# Fitting a helical minibinder to a Leuconostoc hydrolase

The surface that the binder covered on this Leuconostoc hydrolase was made of helices and neighboring loops, with a patch of aromatic and aliphatic side chains flanked by charged residues. All structures and binding effects described here were computed, not measured.

Target sequence: MIMKLKQADLLFVKNGHSDLDEGIAESTGNFVHVAILADEENVIHATADSGVCLQSLQLFLEKNKSADVYRTNVKNTKRIIINAKTHLGKPYNFSFQPGTNSFYCSQFVVTAFEDFVKFSEQPMFFGDRRKQISDFWAAYYKELNEPVPVNVLGTNPNDMSHDPQLHYVGKIDL

Starting binder, 78 residues: SKTEEKLKKFLEEVKEEKKKVKDPEETKKLKEESIEKLKKKFPELSEEQIKRAISIIRAILFVHMLKQLAKKVWKKYN

The predicted pose of the binder on its target:
Amino acid sequence: MIMKLKQADLLFVKNGHSDLDEGIAESTGNFVHVAILADEENVIHATADSGVCLQSLQLFLEKNKSADVYRTNVKNTKRIIINAKTHLGKPYNFSFQPGTNSFYCSQFVVTAFEDFVKFSEQPMFFGDRRKQISDFWAAYYKELNEPVPVNVLGTNPNDMSHDPQLHYVGKIDL
Amino acid sequence: SKTEEKLKKFLEEVKEEKKKVKDPEETKKLKEESIEKLKKKFPELSEEQIKRAISIIRAILFVHMLKQLAKKVWKKYN
Repeated sequence: MIMKLKQADLLFVKNGHSDLDEGIAESTGNFVHVAILADEENVIHATADSGVCLQSLQLFLEKNKSADVYRTNVKNTKRIIINAKTHLGKPYNFSFQPGTNSFYCSQFVVTAFEDFVKFSEQPMFFGDRRKQISDFWAAYYKELNEPVPVNVLGTNPNDMSHDPQLHYVGKIDL
Repeated sequence: SKTEEKLKKFLEEVKEEKKKVKDPEETKKLKEESIEKLKKKFPELSEEQIKRAISIIRAILFVHMLKQLAKKVWKKYN
């Protein structure tokens, strides 16, 4: 790898074949996860299995094979990482509802950057090409015993990657 | 229809079978087995009907797995 990464770079991951990945990709598109580069060797991100955690960049790339890297124009990247680290150990937000002291992946990014970047939010989409609510999400929320939050503002990695405040830096892999 | 009633019962059986499975890897195995069993038991299903049923199985078993992972994370930090 010859591309130079910078603190607070956003690492976007394509469909990794998990059941959640397939459900997300069906509804929102190519990217299913996003992580923040904390330093030269580590990412910080909200994951389904560990909540908000630090993970070595090497392990992150081993698990995900590659990542597409996007960058903001923010100069004070140290503050972004300080903000992010205040949430270490908080659980993953499986309902995708706001206000639960928990985070899904792109929600964590919005929060970590909130003093510097206002990422666009929009009513979350849980459909596919044929239905307003996909069979996956209908069954998902039925098993949670919760309504599908279709009128709730949120983000997803795919929409975030298109935010005009980001510019593409390149792809990294092992 | 009679096929739709059988499919609904099959999906309810998957919901019951998951209760016996406490481990993410066993949940993954149950998923693969349930999808394969679906295809064998219901060869008459259209491609769209099979896709729908697979999506439902995936969601059921993913939520089961995330509940087990959430318990592990909760215990670790509480």

The binder's third helix lay across target Leu20, Phe94, Phe136, Ala139, Tyr140 and Leu144. Basic residues from all three binder helices formed salt bridges with target Asp19, Asp135 or Glu143. Each variant was built on the best design so far, called the template.

## 1. A59F

Binder Ala59, in helix 3, sat against target Phe136, Ala139 and Tyr140. A59F was predicted to leave the binder holding the target far less tightly. No reliable binding pose emerged. A site that accommodated a methyl group probably had no room for a phenyl ring.

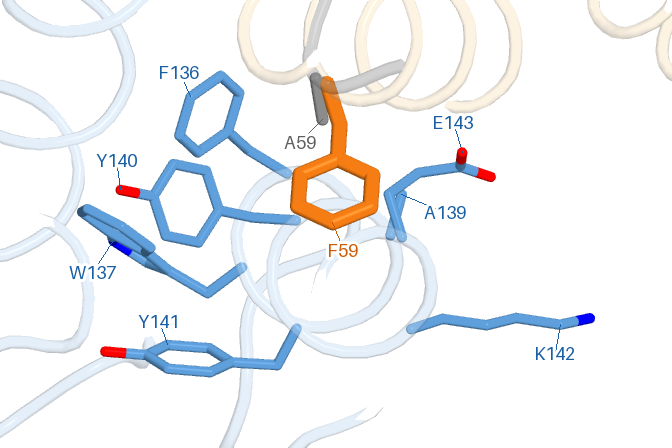
A59F laid onto the template's pose near target Phe136, Ala139 and Tyr140, with the old side chain gray, the new one orange and target residues blue. Each close-up shows one of several predicted models, with close polar atoms joined by dashes; a bond that most other predictions lack is treated as absent in the text.

## 2. S55Y

One turn earlier, binder Ser55 touched target Phe136. S55Y was expected to weaken binding greatly. The tyrosine met target Glu26 instead, suggesting that it was too large for the serine's place beside Phe136.

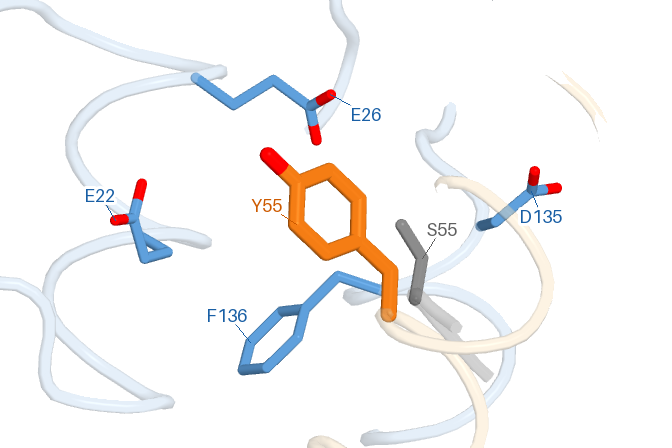
S55Y with target Glu22, Glu26, Asp135 and Phe136.

## 3. S55L/I56N

In helix 3, Ser55 contacted target Phe136 and Ile56 contacted target Asp135. Our model suggested that S55L/I56N severely hindered recognition of the target. The binder could not be placed with confidence. Added bulk at position 55 or lost hydrophobic surface at 56 could have been responsible.

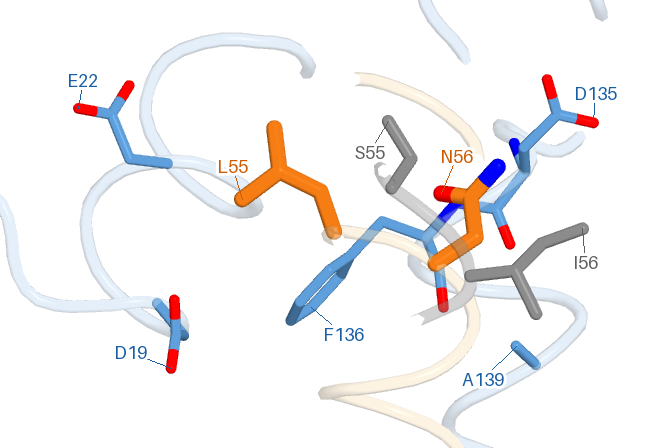
S55L/I56N laid onto the template's pose near target Asp135, Phe136 and Ala139.

## 4. V63I

Binder Val63, in helix 3, rested against target Tyr140, Glu143 and Leu144. For the binder carrying V63I, predicted association was on par with the template. Isoleucine kept the same partners, although binder Lys15 lost its salt bridge to target Glu143. The extra carbon seemed tolerated without benefit, and valine stayed.

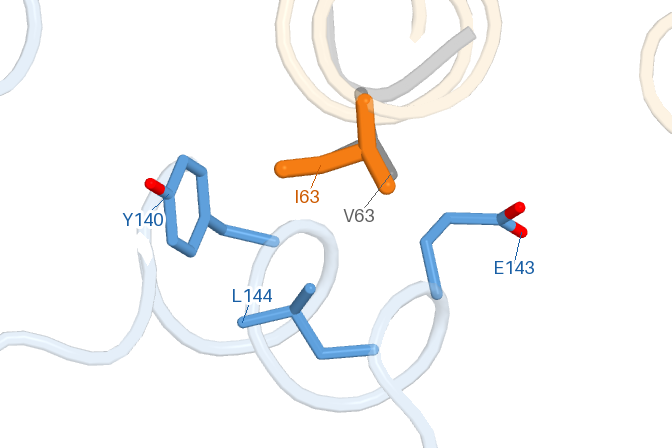
V63I with target Tyr140, Glu143 and Leu144.

## 5. R58N/I60Y

In helix 3, Arg58 formed a salt bridge with target Asp19, while Ile60 lay against target Glu143. Under R58N/I60Y, computed affinity fell sharply. Asn58 touched target Phe136, Tyr60 met Ala139 and Glu143, and binder Val73 reached target Ser50. These contacts apparently could not offset the lost charge pair, the bulk at position 60, or both.

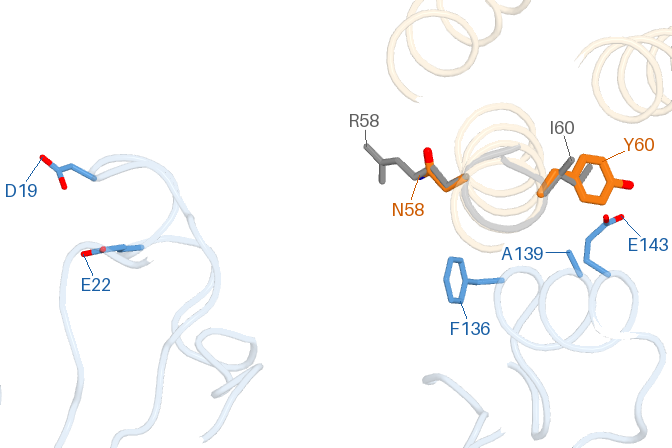
R58N/I60Y with target Asp19, Phe136, Ala139 and Glu143.

## 6. I60K

This mutation changed only binder Ile60, the neighbor of target Glu143. In the prediction, I60K left the binder attached far less tightly. Lysine touched Glu143 without forming a salt bridge, the pose shifted, and binder Lys15 lost its own bridge to that glutamate. Isoleucine's branched, nonpolar shape may have helped seat the helix in a way that a complementary charge could not.

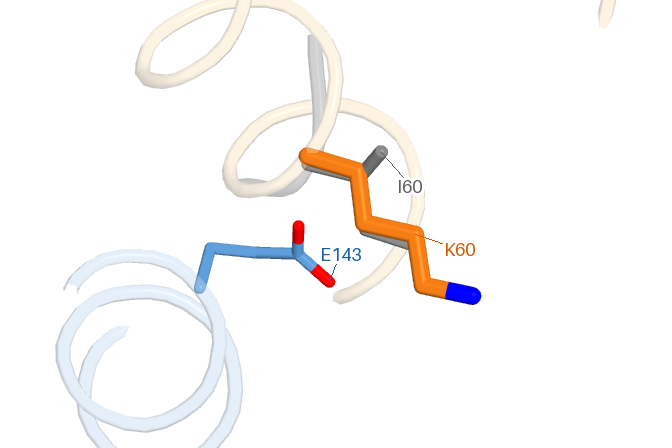
I60K beside target Glu143.

## 7. L69Y

Binder Leu69, farther along helix 3, had no consistent partner on the target. L69Y was expected to improve binding. The tyrosine lay against target Asp49, so its longer side chain probably extended the interface to a loop that leucine had not engaged. This variant became the template.

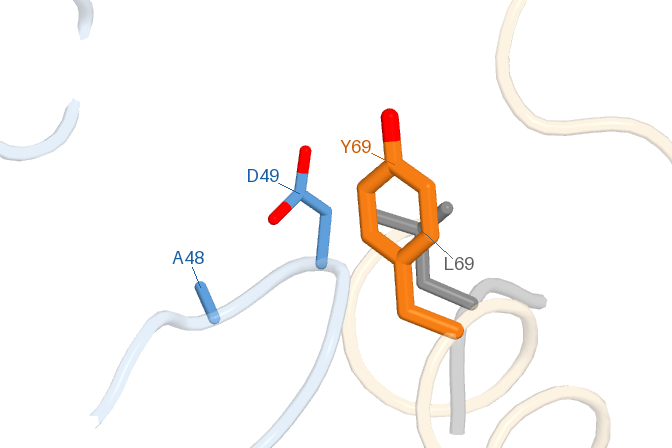
L69Y with target Ala48 and Asp49.

## 8. R52L/Y77W

Binder Arg52, early in helix 3, paired with target Asp135 near the like-charged Lys131. At the helix's far end, Tyr77 touched target Gly89. Our model suggested that R52L/Y77W made little difference to recognition. Leu52 still touched Asp135, and Trp77 covered target Leu88 as well as Gly89. Reduced repulsion or the broader ring may have balanced the lost salt bridge. Neither mutation was kept.

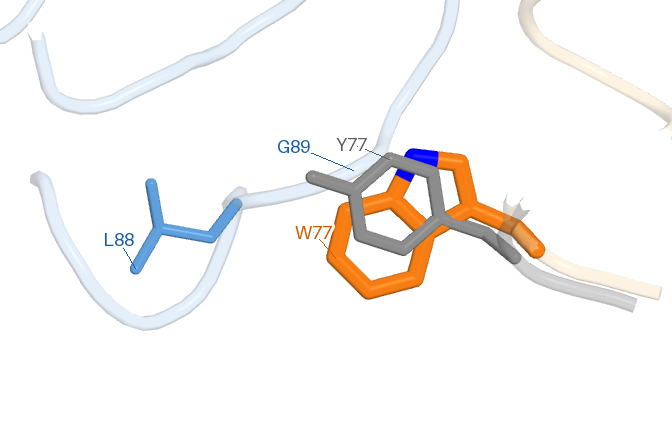
Y77W with target Leu88 and Gly89.

## 9. K15Y/I60H

Binder Lys15, in helix 1, formed a salt bridge with target Glu143 close to target Lys142, and binder Ile60 touched the same glutamate. With K15Y/I60H, modelled association was strongly disfavored relative to the template. Tyr15 only grazed Glu143, His60 hydrogen-bonded to it, and binder Ile56 lost contact with target Ala139. The hydrogen bond was presumably a poor exchange for the salt bridge and packing, though neither mutation could be blamed alone.

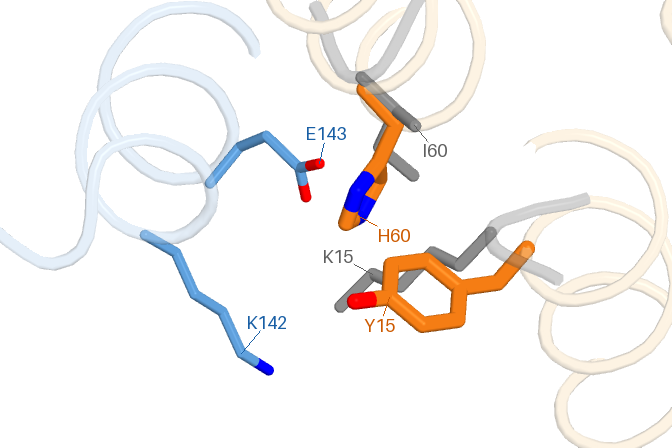
K15Y/I60H with target Lys142 and Glu143.

## 10. K18W/Y69K

Binder Lys18, in helix 1, also paired with target Glu143, while Tyr69 rested on target Asp49. Under K18W/Y69K, predicted affinity went down. Trp18 made no lasting target contact, and Lys69 formed a salt bridge with Asp49. Among other shifts, binder Phe62 gained target Phe94, while binder Ser55 and Leu66 lost target Asp135 and Tyr140, respectively. The new bridge apparently did not repay the loss of the old one, the tyrosine ring, or both.

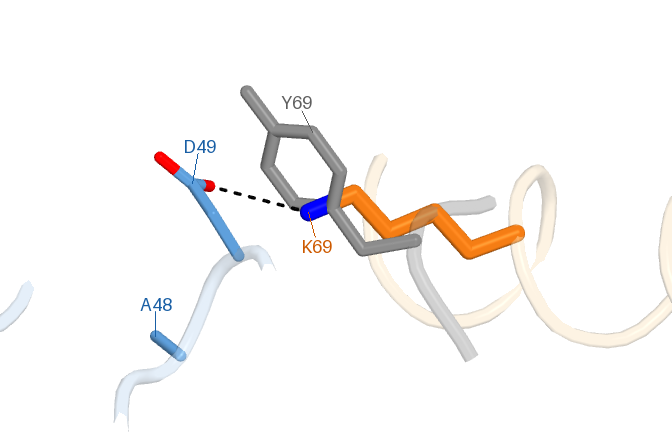
Y69K with target Ala48 and Asp49.

## 11. E17I/I60P

Binder Glu17, in helix 1, had no regular target contact, whereas Ile60 touched target Glu143. E17I/I60P was predicted to leave the binder gripping the target much less tightly. No dependable pose was found. Proline lacks the amide hydrogen needed for helical hydrogen bonding, so distortion of helix 3 was a plausible cause, although its effect was not separated from that of E17I.

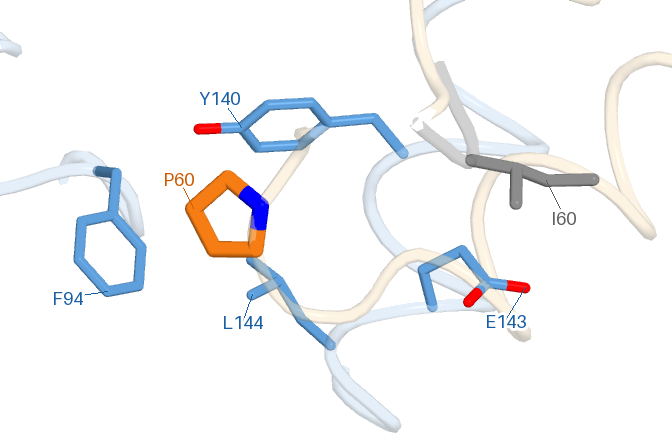
I60P laid onto the template's pose near target Tyr140, Glu143 and Leu144.

## 12. E48D

Binder Glu48, near the start of helix 3, formed a salt bridge with target Arg130. E48D was expected to leave binding essentially as it was. Aspartate preserved the bridge, perhaps because the flexible arginine could adjust to a shorter partner. The template was unchanged.

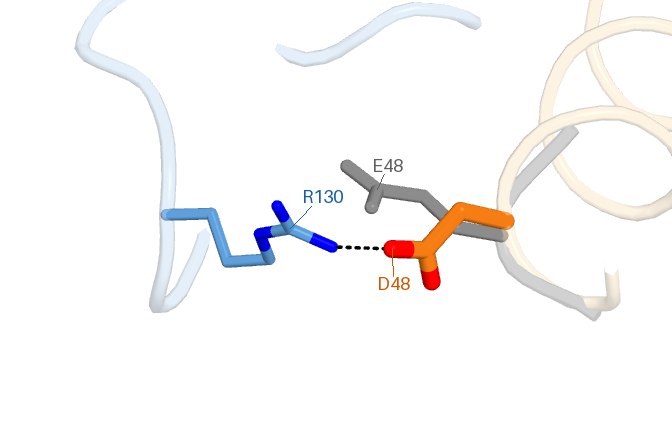
E48D beside target Arg130.

## 13. F42L

Phe42 lay in a binder loop with no persistent target contact. Our model suggested that F42L scarcely affected recognition. Leucine likewise stayed off the interface, which probably explained the tolerance, although binder Arg52 lost its salt bridge to target Asp135. Phenylalanine was retained.

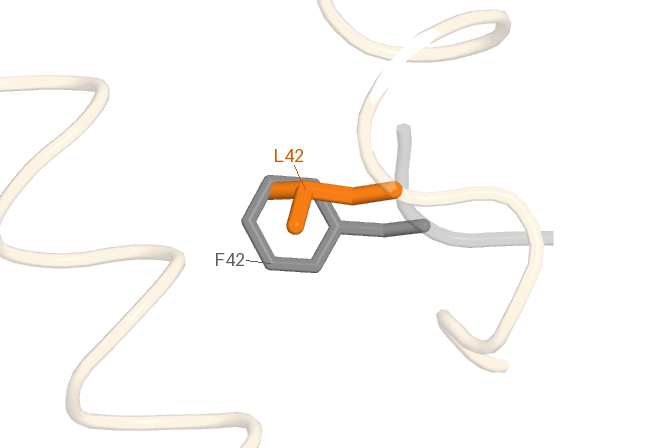
F42L, with no target residue close enough to be drawn.

## 14. K15R/A59S

Binder Lys15 paired with target Glu143, and Ala59 nestled among target Phe136, Ala139 and Tyr140. For the binder carrying K15R/A59S, computed association was disfavored relative to the template. Arg15 kept the salt bridge. Ser59 hydrogen-bonded to the Phe136 backbone but lost Tyr140, while binder Ser55 and Arg58 both lost contact with Phe136. A hydroxyl in this snug, nonpolar site may have disturbed the surrounding packing, though the variant did not isolate it.

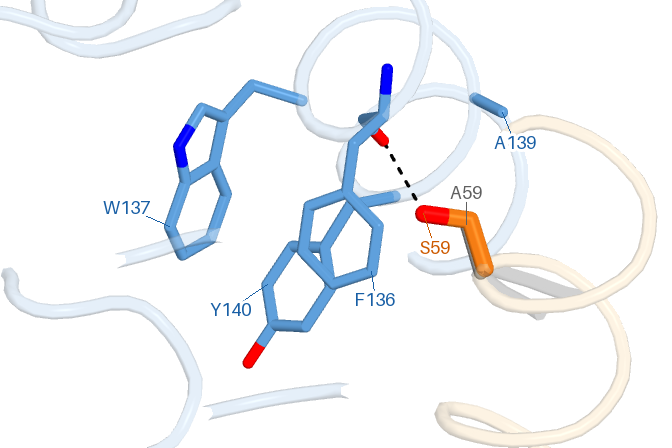
A59S with target Phe136, Trp137, Ala139 and Tyr140.

## 15. E48Y/Y77H

At opposite ends of helix 3, Glu48 paired with target Arg130 and Tyr77 touched target Gly89. Under E48Y/Y77H, predicted affinity held roughly steady. Tyr48 lay against Arg130 and hydrogen-bonded to target Lys131, while His77 kept the Gly89 contact. Both ends seemed able to accept different chemistry, but neither mutation was carried forward.

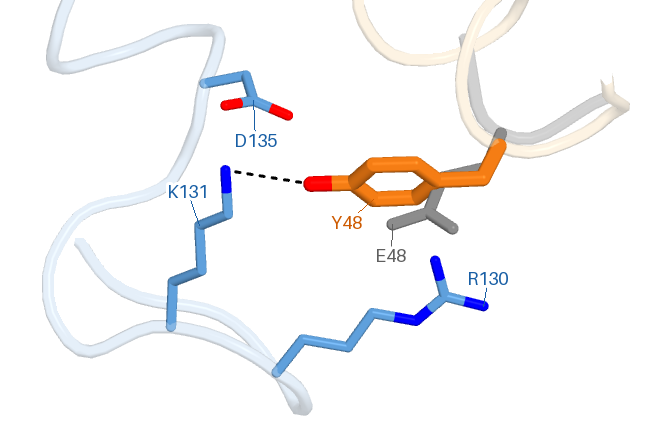
E48Y with target Arg130, Lys131 and Asp135.

## 16. L66A/A70Q

In helix 3, Leu66 contacted target Phe94 and Tyr140, and Ala70 just brushed Phe94. L66A/A70Q was predicted to leave the binder holding the target more tightly. Ala66 and Gln70 both met Phe94, as did binder Phe62. Shortening one side chain while lengthening another a turn away may have improved the fit around this ring. The variant became the template.

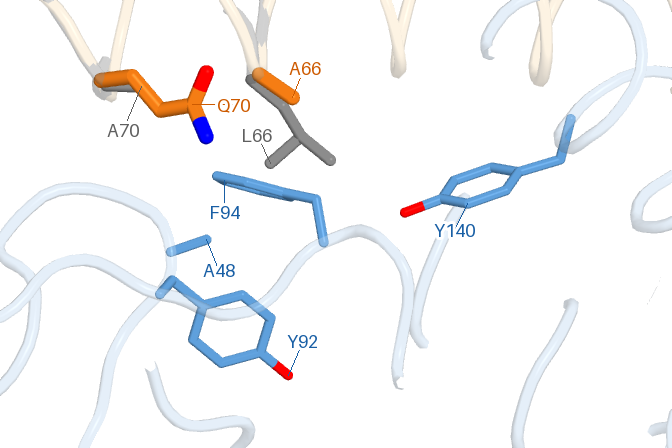
L66A/A70Q with target Ala48, Tyr92, Phe94 and Tyr140.

## 17. A66L

Binder Ala66, which touched target Phe94, was returned to leucine with Gln70 still present. A66L was expected to weaken binding. Leucine regained target Tyr140, but binder Phe62 lost Phe94. This isolated a benefit of alanine alongside Gln70, probably because the smaller side chain let the two aromatic rings meet. Ala66 stayed.

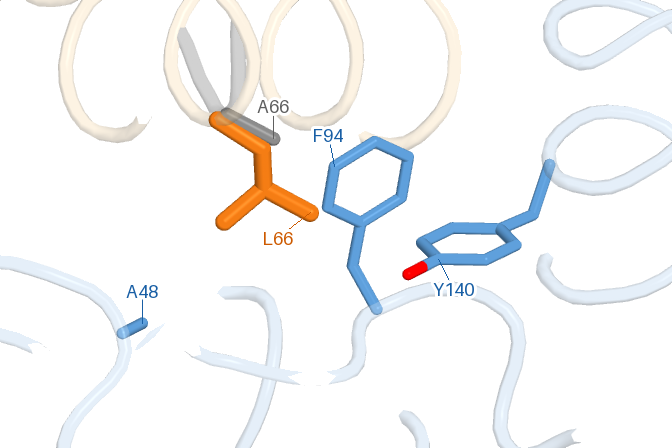
A66L with target Ala48, Phe94 and Tyr140.

## 18. K15R/I50Q

Binder Lys15 paired with target Glu143 near target Lys142, while Ile50, in helix 3, had no stable target contact. Our model suggested that K15R/I50Q enhanced recognition of the target. Arg15 kept lysine's partners and Gln50 gained none, so the contacts did not explain the improvement. Both mutations were kept, with neither earning separate credit.

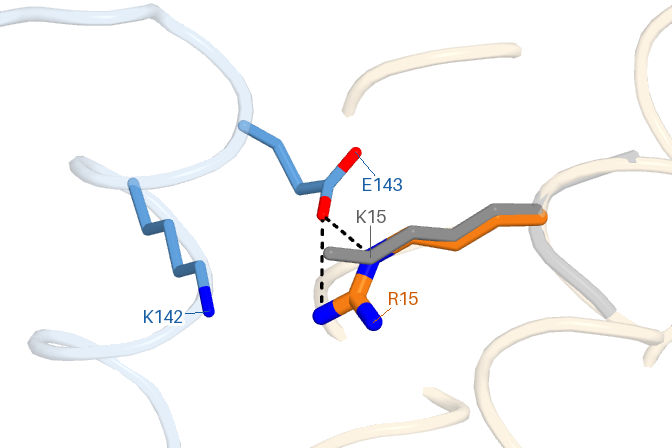
K15R with target Lys142 and Glu143.

## The resulting design

The best design carried K15R/I50Q/L66A/L69Y/A70Q. It was predicted to bind far better than the starting design, and its interface was modelled with confidence.

Final binder: SKTEEKLKKFLEEVREEKKKVKDPEETKKLKEESIEKLKKKFPELSEEQQKRAISIIRAILFVHMAKQYQKKVWKKYN

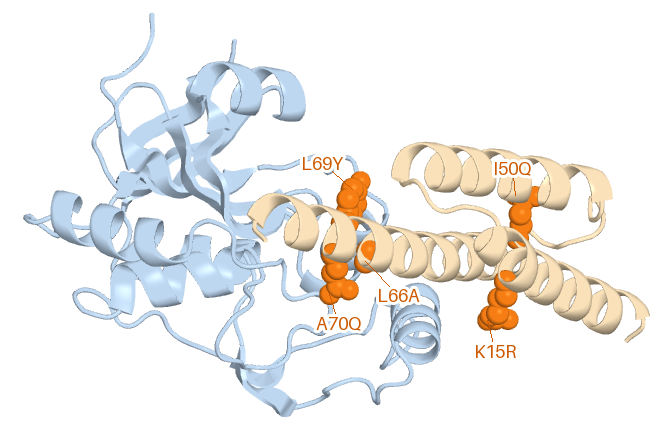
The whole final complex, with the target pale blue, the binder pale orange and the side chains that differ from the start as orange spheres.

## What this target wanted from a binder

The predictions favored a helix fitted closely to the target's aromatic patch. That meant small side chains at binder positions 55 and 59, serine and alanine, against target Phe136. Binder Phe62, which was never varied, and valine or isoleucine at 63 supplied hydrophobic contact around target Tyr140. Ala66 with Gln70 suited target Phe94, and Tyr69 extended the interface to target Ala48 and Asp49.

Around this core, the favored designs placed basic residues opposite target acids: binder Arg15 and Lys18 at Glu143, and binder Lys31 and Arg58 at Asp19, with Arg58 also reaching Glu22. Arg15 was favored as part of a pair with Gln50. Binder positions 42, 48, 52 and 77 appeared more permissive.

The predictions argued against bulky side chains at 55 or 59, against leucine at 66 alongside Gln70, and, less certainly, against a polar group at 59. They also favored keeping isoleucine at 60, since every variant that replaced it fared far worse, even when the new side chain offered target Glu143 an opposite charge or a hydrogen bond.